Engineer: The target is a serine aminopeptidase S33 domain-containing protein from a marine sediment metagenome: MSRHICVILHGSKVDPKLTCWAEQLEWIIQPQAPAIEFVTRKYGYVTEWRTAFGGYRDRWLEEQLIYFNHIKSYCGPTTKVSVIAHSFGPWIIGKLLPKFEFHNLIFMMGAMDENYDWNEVDQQFSRILNYWSPNDTKVKKSPYGRIGYVGHQFPHERVKSTKVRWTHDEFQEDSNLYLLSKEWTSPEGLLNR

The starting design is a 63-residue minibinder: MMSPYEAFQAALRRLRDAYNENKKNGPNPEEYQRAFEEVERTADAVDRASGGRFYGRPLFAVR

Backbone model:
Amino acid sequence: MSRHICVILHGSKVDPKLTCWAEQLEWIIQPQAPAIEFVTRKYGYVTEWRTAFGGYRDRWLEEQLIYFNHIKSYCGPTTKVSVIAHSFGPWIIGKLLPKFEFHNLIFMMGAMDENYDWNEVDQQFSRILNYWSPNDTKVKKSPYGRIGYVGHQFPHERVKSTKVRWTHDEFQEDSNLYLLSKEWTSPEGLLNR
Amino acid sequence: MMSPYEAFQAALRRLRDAYNENKKNGPNPEEYQRAFEEVERTADAVDRASGGRFYGRPLFAVR
Repeated sequence: MSRHICVILHGSKVDPKLTCWAEQLEWIIQPQAPAIEFVTRKYGYVTEWRTAFGGYRDRWLEEQLIYFNHIKSYCGPTTKVSVIAHSFGPWIIGKLLPKFEFHNLIFMMGAMDENYDWNEVDQQFSRILNYWSPNDTKVKKSPYGRIGYVGHQFPHERVKSTKVRWTHDEFQEDSNLYLLSKEWTSPEGLLNR
Repeated sequence: MMSPYEAFQAALRRLRDAYNENKKNGPNPEEYQRAFEEVERTADAVDRASGGRFYGRPLFAVR
């Protein structure tokens, strides 16, 4: 039987030693979707200049790719791998998409190119749900892209953007995480597709 | 004594504790399930006390 792993991916500026929104979401959502294994990945505190230097950036991105490849190696090649990502996480996933086949992707307030060409990675994902907000002044100023400020601008039938009213970090409140978890795991929710 | 929202937050902390206990001492699926049911029960109470505004609050902007 094929496994389904959903990785909850940290934002770029969260100290890995502190409890984070991803760990909170993990224990809130797991009982609502027992057929999916939720795991938090903390990839550490990453400064903007470290991701700008090509040699360091390439090694760091390769470490992320190795992580995802290990999931399929350990769990089986037919394992579905979904990701829930905030802020810098969507940028990471965008860099991995050419090299790794994901299942469903949920982006929240992403610092990723709003003009990302989904046709170049058409076979690398099932469905994408992108939450964006005109109130996200942090993503508005992002040098990595503004998909979380304006929504996706390159159309694709399996990529949807949903407008929300939150500031960059407001989704992390426990009530919002609970409500999001209910939506995603509902019979019509993305994680049940 | 607790407001409905405070009870909801307390239920979330107990769910976290049950999750952590499950990792530390091995699975106790009944305790974990009961903790989650308390989260649902207290969330329902928050919704009722607010006149439906907790579940009905917009996650999305429309227009």

How does it sit?

Analyst: All structures and outcomes here are computed predictions, with no binding measured. The binder uses two helices and a trailing loop. On its first helix, Leu12, Leu15, Arg16 and Tyr19 gather around target Trp27, while Tyr5 and Tyr19 hydrogen-bond to target Asp174 and Glu26, respectively. On its second, Tyr32 and Phe36 rest against target Pro31. Binder Phe8, Val39, Ala43 and Phe54 meet target Tyr178, and Leu59 in the loop reaches target Trp166.

Engineer: Does the R16V mutant retain less affinity than the starting design?

Analyst: Yes, it is predicted to retain far less. Binder Arg16 lies against target Trp27, whereas valine meets target Gln24, and binder Tyr19 loses target Glu26. A short, branched side chain probably covers the indole poorly. New bonds from binder Glu40 to target Tyr178 and Lys182 do not compensate, and the starting design remains the parent sequence.

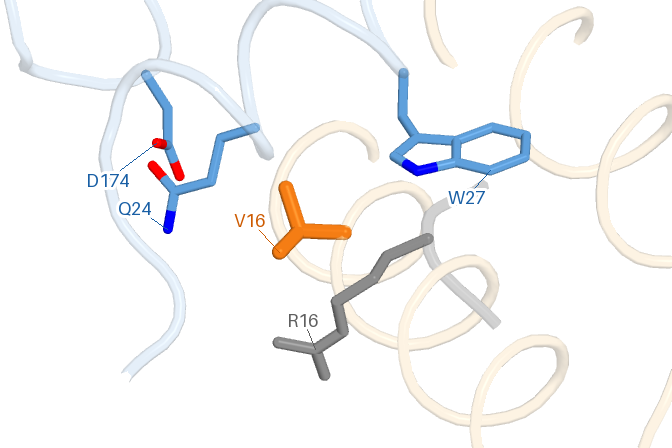
R16V beside target Gln24, Trp27 and Asp174, with the old side chain gray, the new one orange and target residues blue. Here and below, any dashes link polar atoms that lie close in one sampled model; a bond that most other predictions lack is treated as absent in the text.

Engineer: Do E21S and Y32L reduce affinity?

Analyst: No, they raise predicted affinity, and both enter the parent sequence. Binder position 21 has no stable contact either way. Leu32 keeps tyrosine's contact with target Pro31 but gives up its hydrogen bond to the target's Trp27 backbone, so that bond seems dispensable. Binder Gln9 also gains a hydrogen bond to target Asp174. Neither substitution can be credited alone.

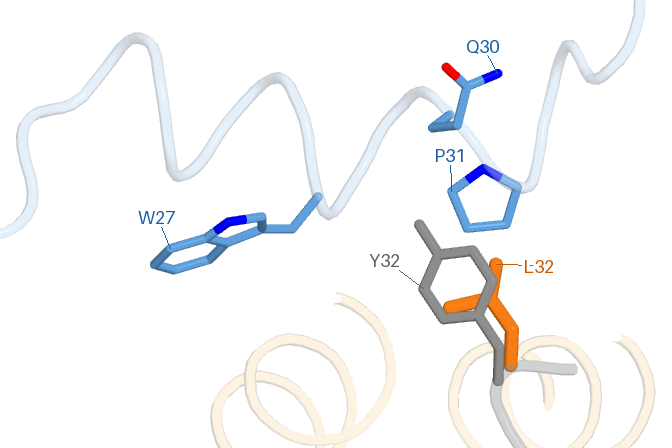
Y32L beside target Trp27, Gln30 and Pro31.

Engineer: What happens to binding with L12V and F60I?

Analyst: Predicted binding deteriorates, so neither is kept. Binder Leu12 sits against target Ile28 and Asp174, which the shorter valine only grazes, and binder Tyr5 and Gln9 lose their hydrogen bonds to that aspartate. In the loop, Phe60 has no stable contact in this parent, and isoleucine just brushes target Lys163. Lost reach at position 12 is one possible cause.

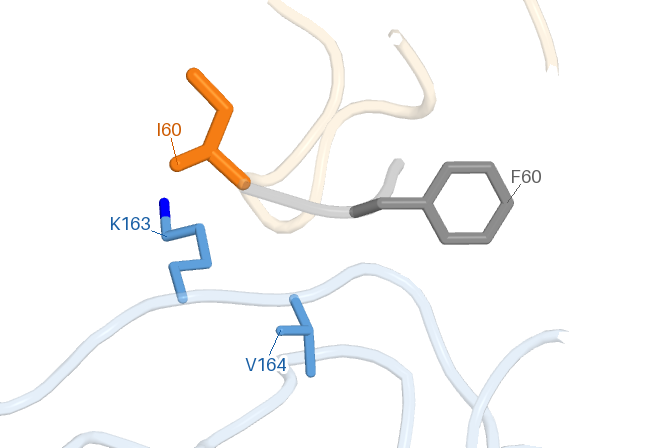
F60I beside target Lys163 and Val164, with the old binder laid onto the new pose.

Engineer: Do N20Y and E40A loosen the hold on the target?

Analyst: No, the modelled hold becomes firmer, and both are carried forward. Binder Asn20 hardly reaches target Trp27, but tyrosine settles against it. Binder position 40 only skims target Tyr178 before and after. Extra aromatic contact with the indole is a plausible explanation, though alanine might also steady the second helix.

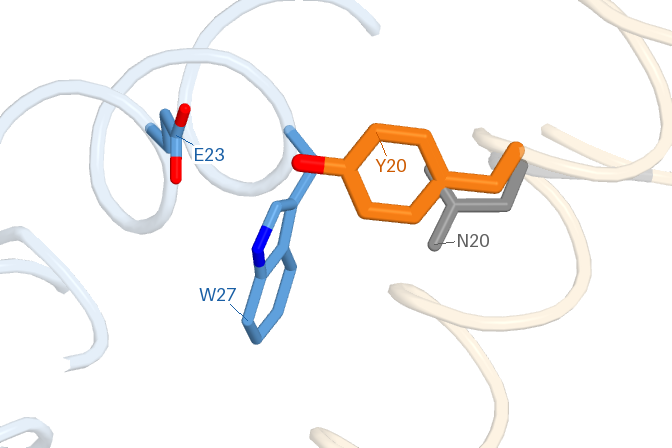
N20Y beside target Glu23 and Trp27.

Engineer: Does the mutant with L15N and F54W retain less affinity than the parent sequence?

Analyst: Yes, far less in the prediction. Binder Leu15 covers target Trp27 and Pro31, while asparagine instead hydrogen-bonds to that tryptophan's backbone. In the loop, Phe54 spans target Ser175, Tyr178 and Leu179, but its bulkier replacement keeps only Leu179. Two nonpolar patches appear to suffer together, and the pair is dropped.

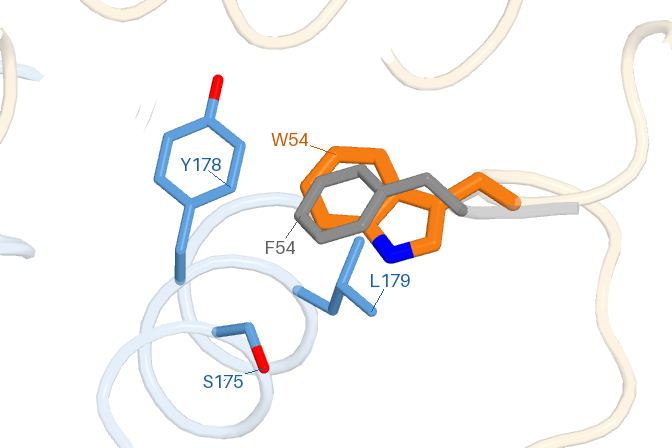
F54W beside target Ser175, Tyr178 and Leu179.

Engineer: Does R57S reduce affinity?

Analyst: No, it raises computed affinity and joins the parent sequence. Serine keeps little of arginine's contact with target Leu179, but its loop neighbours gain. Binder Leu59 leaves that leucine, meets target Glu170 and forms a backbone-to-backbone hydrogen bond with target Arg165, while binder Phe60 reaches target Trp166. The smaller residue probably lets the loop lie along the target more closely.

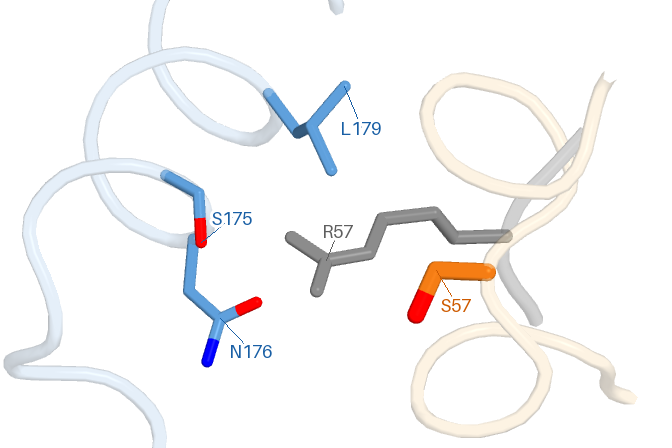
R57S beside target Ser175, Asn176 and Leu179.

Engineer: What happens when the binder carries F8S and Y19M?

Analyst: Binding is expected to deteriorate sharply, so the parent sequence stands. Binder Phe8 normally contacts target Ser175 and Tyr178, and binder Tyr19 contacts target Glu26, Trp27 and Gln30. The mutant cannot be placed reliably, so its contacts are unknown. Removing a ring near each end of the first helix may cost it two anchors.

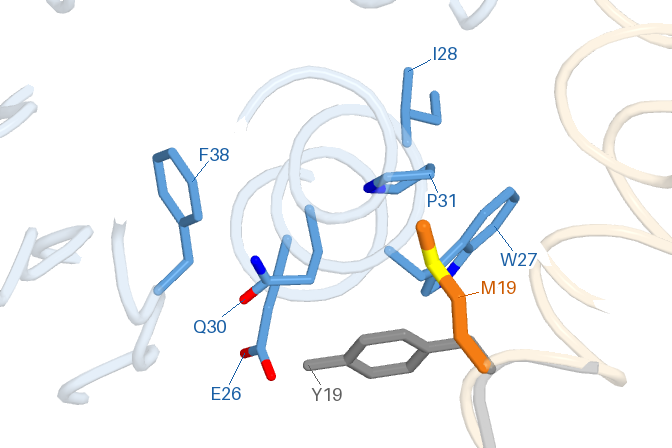
Y19M laid onto the earlier pose, beside target Glu26, Trp27, Ile28, Gln30, Pro31 and Phe38.

Engineer: Do Y19I and V62P weaken the hold?

Analyst: Yes, the predicted hold is greatly reduced, and neither is kept. Binder Ile19 still touches target Trp27, but loses target Gln30 and the hydrogen bond to Glu26. Proline in the loop gives up valine's contact with target Lys163. The binder also shifts, breaking both hydrogen bonds to target Asp174. Either the missing phenol or a stiffer loop could be responsible.

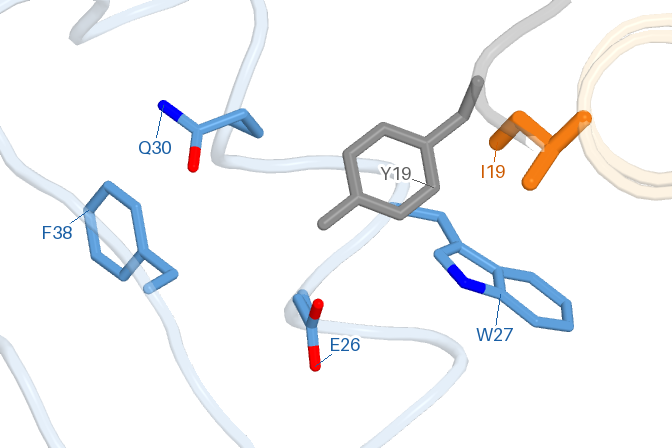
Y19I beside target Glu26, Trp27, Gln30 and Phe38.

Engineer: Does the Q33D mutant retain less affinity?

Analyst: Yes, it is predicted to retain less, and is set aside. Binder Gln33 only brushes target Pro31, and aspartate makes no lasting contact. That small difference hardly explains the result, though aspartate's low helix propensity might matter in the second helix.

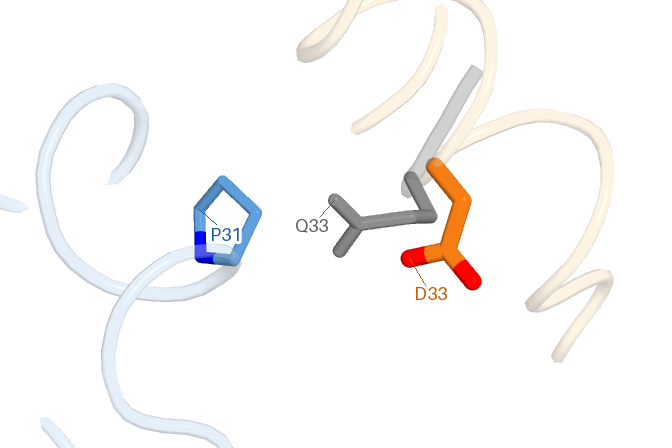
Q33D beside target Pro31.

Engineer: Do R16L and Y19L reduce affinity?

Analyst: Yes, they reduce modelled affinity greatly and are discarded. Binder position 16 moves from target Trp27 to Ile28 and Asp174. Binder Leu19 touches target Trp27 and Ile28 but cannot replace tyrosine's hydrogen bond to target Glu26. The pose shifts and the bonds to target Asp174 vanish, suggesting that nonpolar contact alone does not keep this helix aligned.

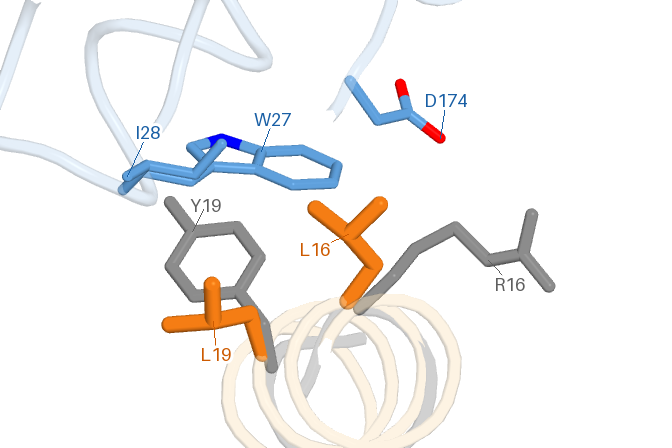
Y19L and R16L beside target Trp27, Ile28 and Asp174, with the old binder laid onto the new pose.

Engineer: What happens to binding with L12K?

Analyst: Predicted binding deteriorates severely, so leucine stays. Binder Leu12 nestles among target Trp27, Ile28 and Asp174, and with lysine no dependable pose emerges. The nearby aspartate might seem a partner for it, but burying a charge against two hydrophobic residues probably costs more than a salt bridge could repay.

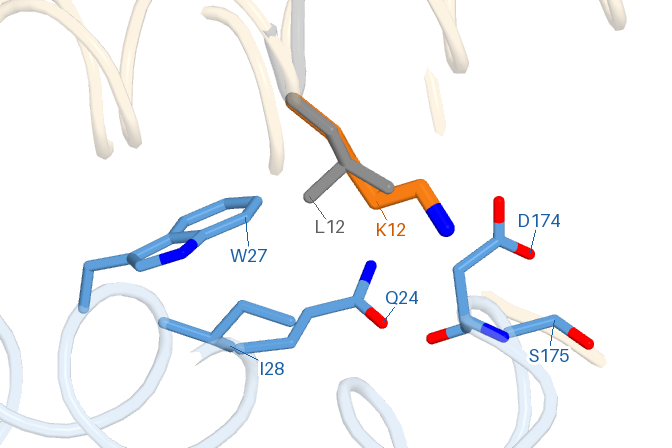
L12K laid onto the earlier pose, beside target Gln24, Trp27, Ile28, Asp174 and Ser175.

Engineer: Do V39I and L59M lessen the binder's hold?

Analyst: Yes, the computed hold is much weaker, and the parent sequence is unchanged. Binder position 39 touches target Tyr178 either way. Binder Met59 keeps target Trp166 and Glu170 but loses Arg165, backbone hydrogen bond included, and binder Leu32 comes off target Pro31. Crowding by isoleucine or a displaced loop could each contribute.

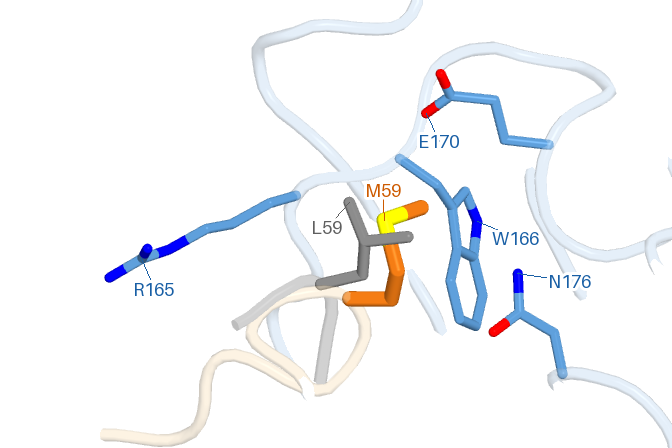
L59M beside target Arg165, Trp166, Glu170 and Asn176.

Engineer: Does the F60V mutant retain less affinity than the parent sequence?

Analyst: Yes, its predicted affinity is lower, so phenylalanine remains. Binder Phe60 now contacts target Trp166, Asn176, Leu179 and Leu180, of which valine reaches only Leu179. The backbone of binder Leu59 also trades its bond to target Arg165 for one to Trp166. Valine seems too small to fill this site.

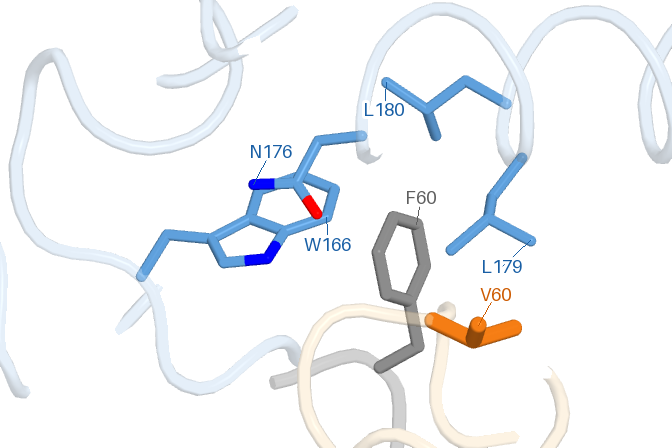
F60V beside target Trp166, Asn176, Leu179 and Leu180.

Engineer: Do R16L and A43K reduce affinity?

Analyst: Yes, predicted affinity falls steeply, and neither is adopted. In the parent sequence, Arg16 lies on target Trp27 and Ala43 sits against target Tyr178. The mutant has no trustworthy pose. Leucine may cover the indole less well, and lysine may not fit where a methyl group does, but their effects cannot be separated.

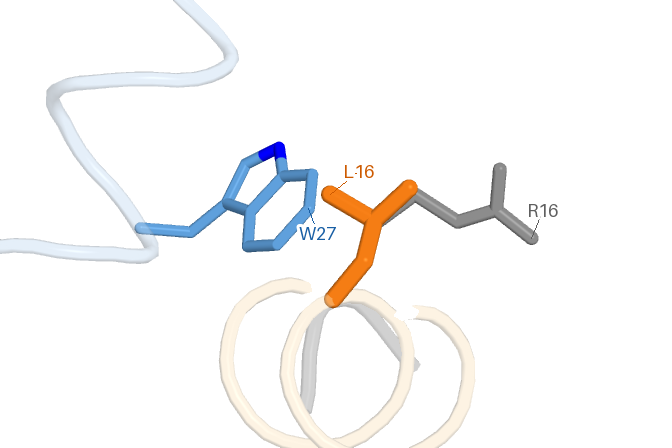
R16L laid onto the earlier pose, beside target Trp27.

Engineer: What happens with L15Q and F54S?

Analyst: Modelled binding becomes far worse, so both are dropped. Binder Gln15 only skims target Trp27 and Pro31, which leucine covers, and binder Ser54 loses the ring's contacts with target Ser175, Tyr178 and Leu179. The pose moves as well. These polar replacements probably leave too little hydrophobic surface to seat the binder.

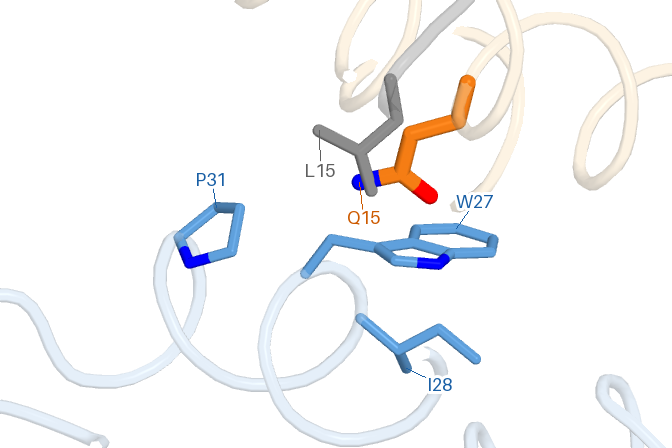
L15Q beside target Trp27, Ile28 and Pro31.

Engineer: Do F36V and A61Q reduce how well the binder holds on?

Analyst: Yes, the predicted hold is reduced, and the parent sequence stands. Binder Phe36 bridges target Pro31, Gln32 and Tyr178, while valine keeps only Pro31. In the loop, glutamine loses alanine's faint contacts with target Lys163 and Arg165. The bonds to target Asp174 also go. Losing a bridge between two target helices is a plausible cause, but is not isolated here.

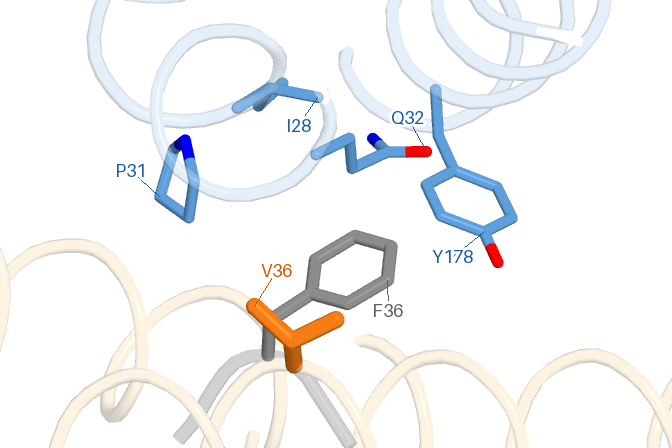
F36V beside target Ile28, Pro31, Gln32 and Tyr178.

Engineer: Does the L15R mutant retain less affinity?

Analyst: Yes, it is expected to retain far less and is not kept. Binder Leu15 rests on target Trp27 and Pro31, whereas the arginine mutant finds no convincing placement. This patch seems to need a nonpolar partner, which also fits the paired mutants carrying asparagine or glutamine here.

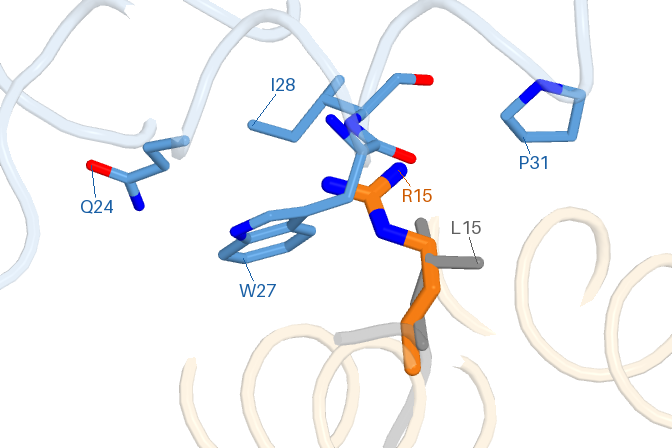
L15R laid onto the earlier pose, beside target Gln24, Trp27, Ile28 and Pro31.

Engineer: Does Y5L reduce affinity?

Analyst: Yes, it reduces predicted affinity, so tyrosine stays. Binder Tyr5 hydrogen-bonds to target Asp174, while leucine has no hydroxyl and makes no stable contact. Binder Gln9 loses its bond to the same aspartate, suggesting that the tyrosine helps position this end of the helix.

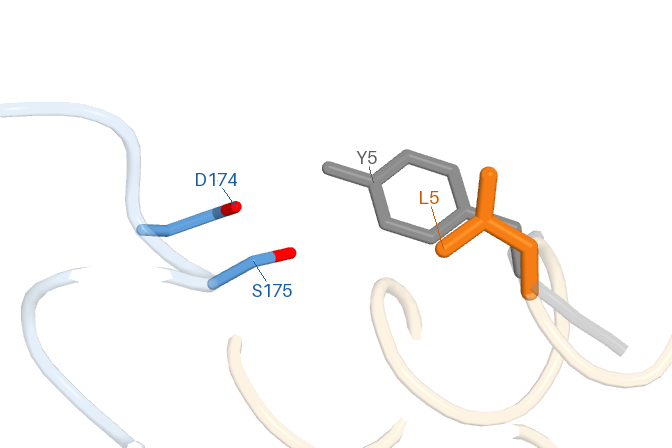
Y5L beside target Asp174 and Ser175.

Engineer: Which design is best overall?

Analyst: The one carrying N20Y, E21S, Y32L, E40A and R57S. It is predicted to bind far better than the start, with a confidently modelled interface. Its sequence is: MMSPYEAFQAALRRLRDAYYSNKKNGPNPEELQRAFEEVARTADAVDRASGGRFYGSPLFAVR

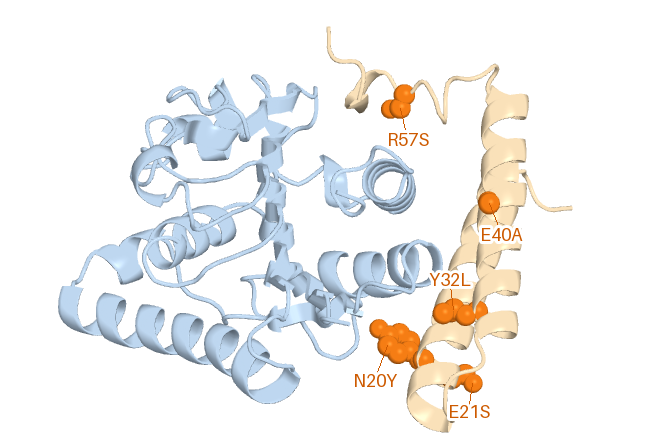
The whole final complex, with the target pale blue, the binder pale orange and side chains that differ from the start as orange spheres.

Engineer: What does this target want from a binder?

Analyst: The predictions favor broad coverage of target Trp27 and its neighbours, using leucines at binder positions 12 and 15, a long arginine at 16 and tyrosines at 19 and 20. Polar contacts border that patch: binder Tyr5 and Gln9 hydrogen-bond to target Asp174, while target Glu26 takes a hydrogen bond from binder Tyr19 and a salt bridge from binder Lys23.

Across target Pro31 and Tyr178, they favor the binder's aromatic Phe8, Phe36 and Phe54 alongside the smaller Leu32, Val39 and Ala43. In the loop, they favor serine at 57, Leu59 with its backbone paired to target Arg165, and a large ring at 60. The evidence for positions 8, 19, 20, 32, 36, 39, 43, 54 and 59 comes only from paired substitutions, so it is less certain.

The predictions argue against positive charge at binder positions 12 and 15, valine at 16, aspartate at 33, and trading away the rings that span several target residues or bond to its acidic side chains.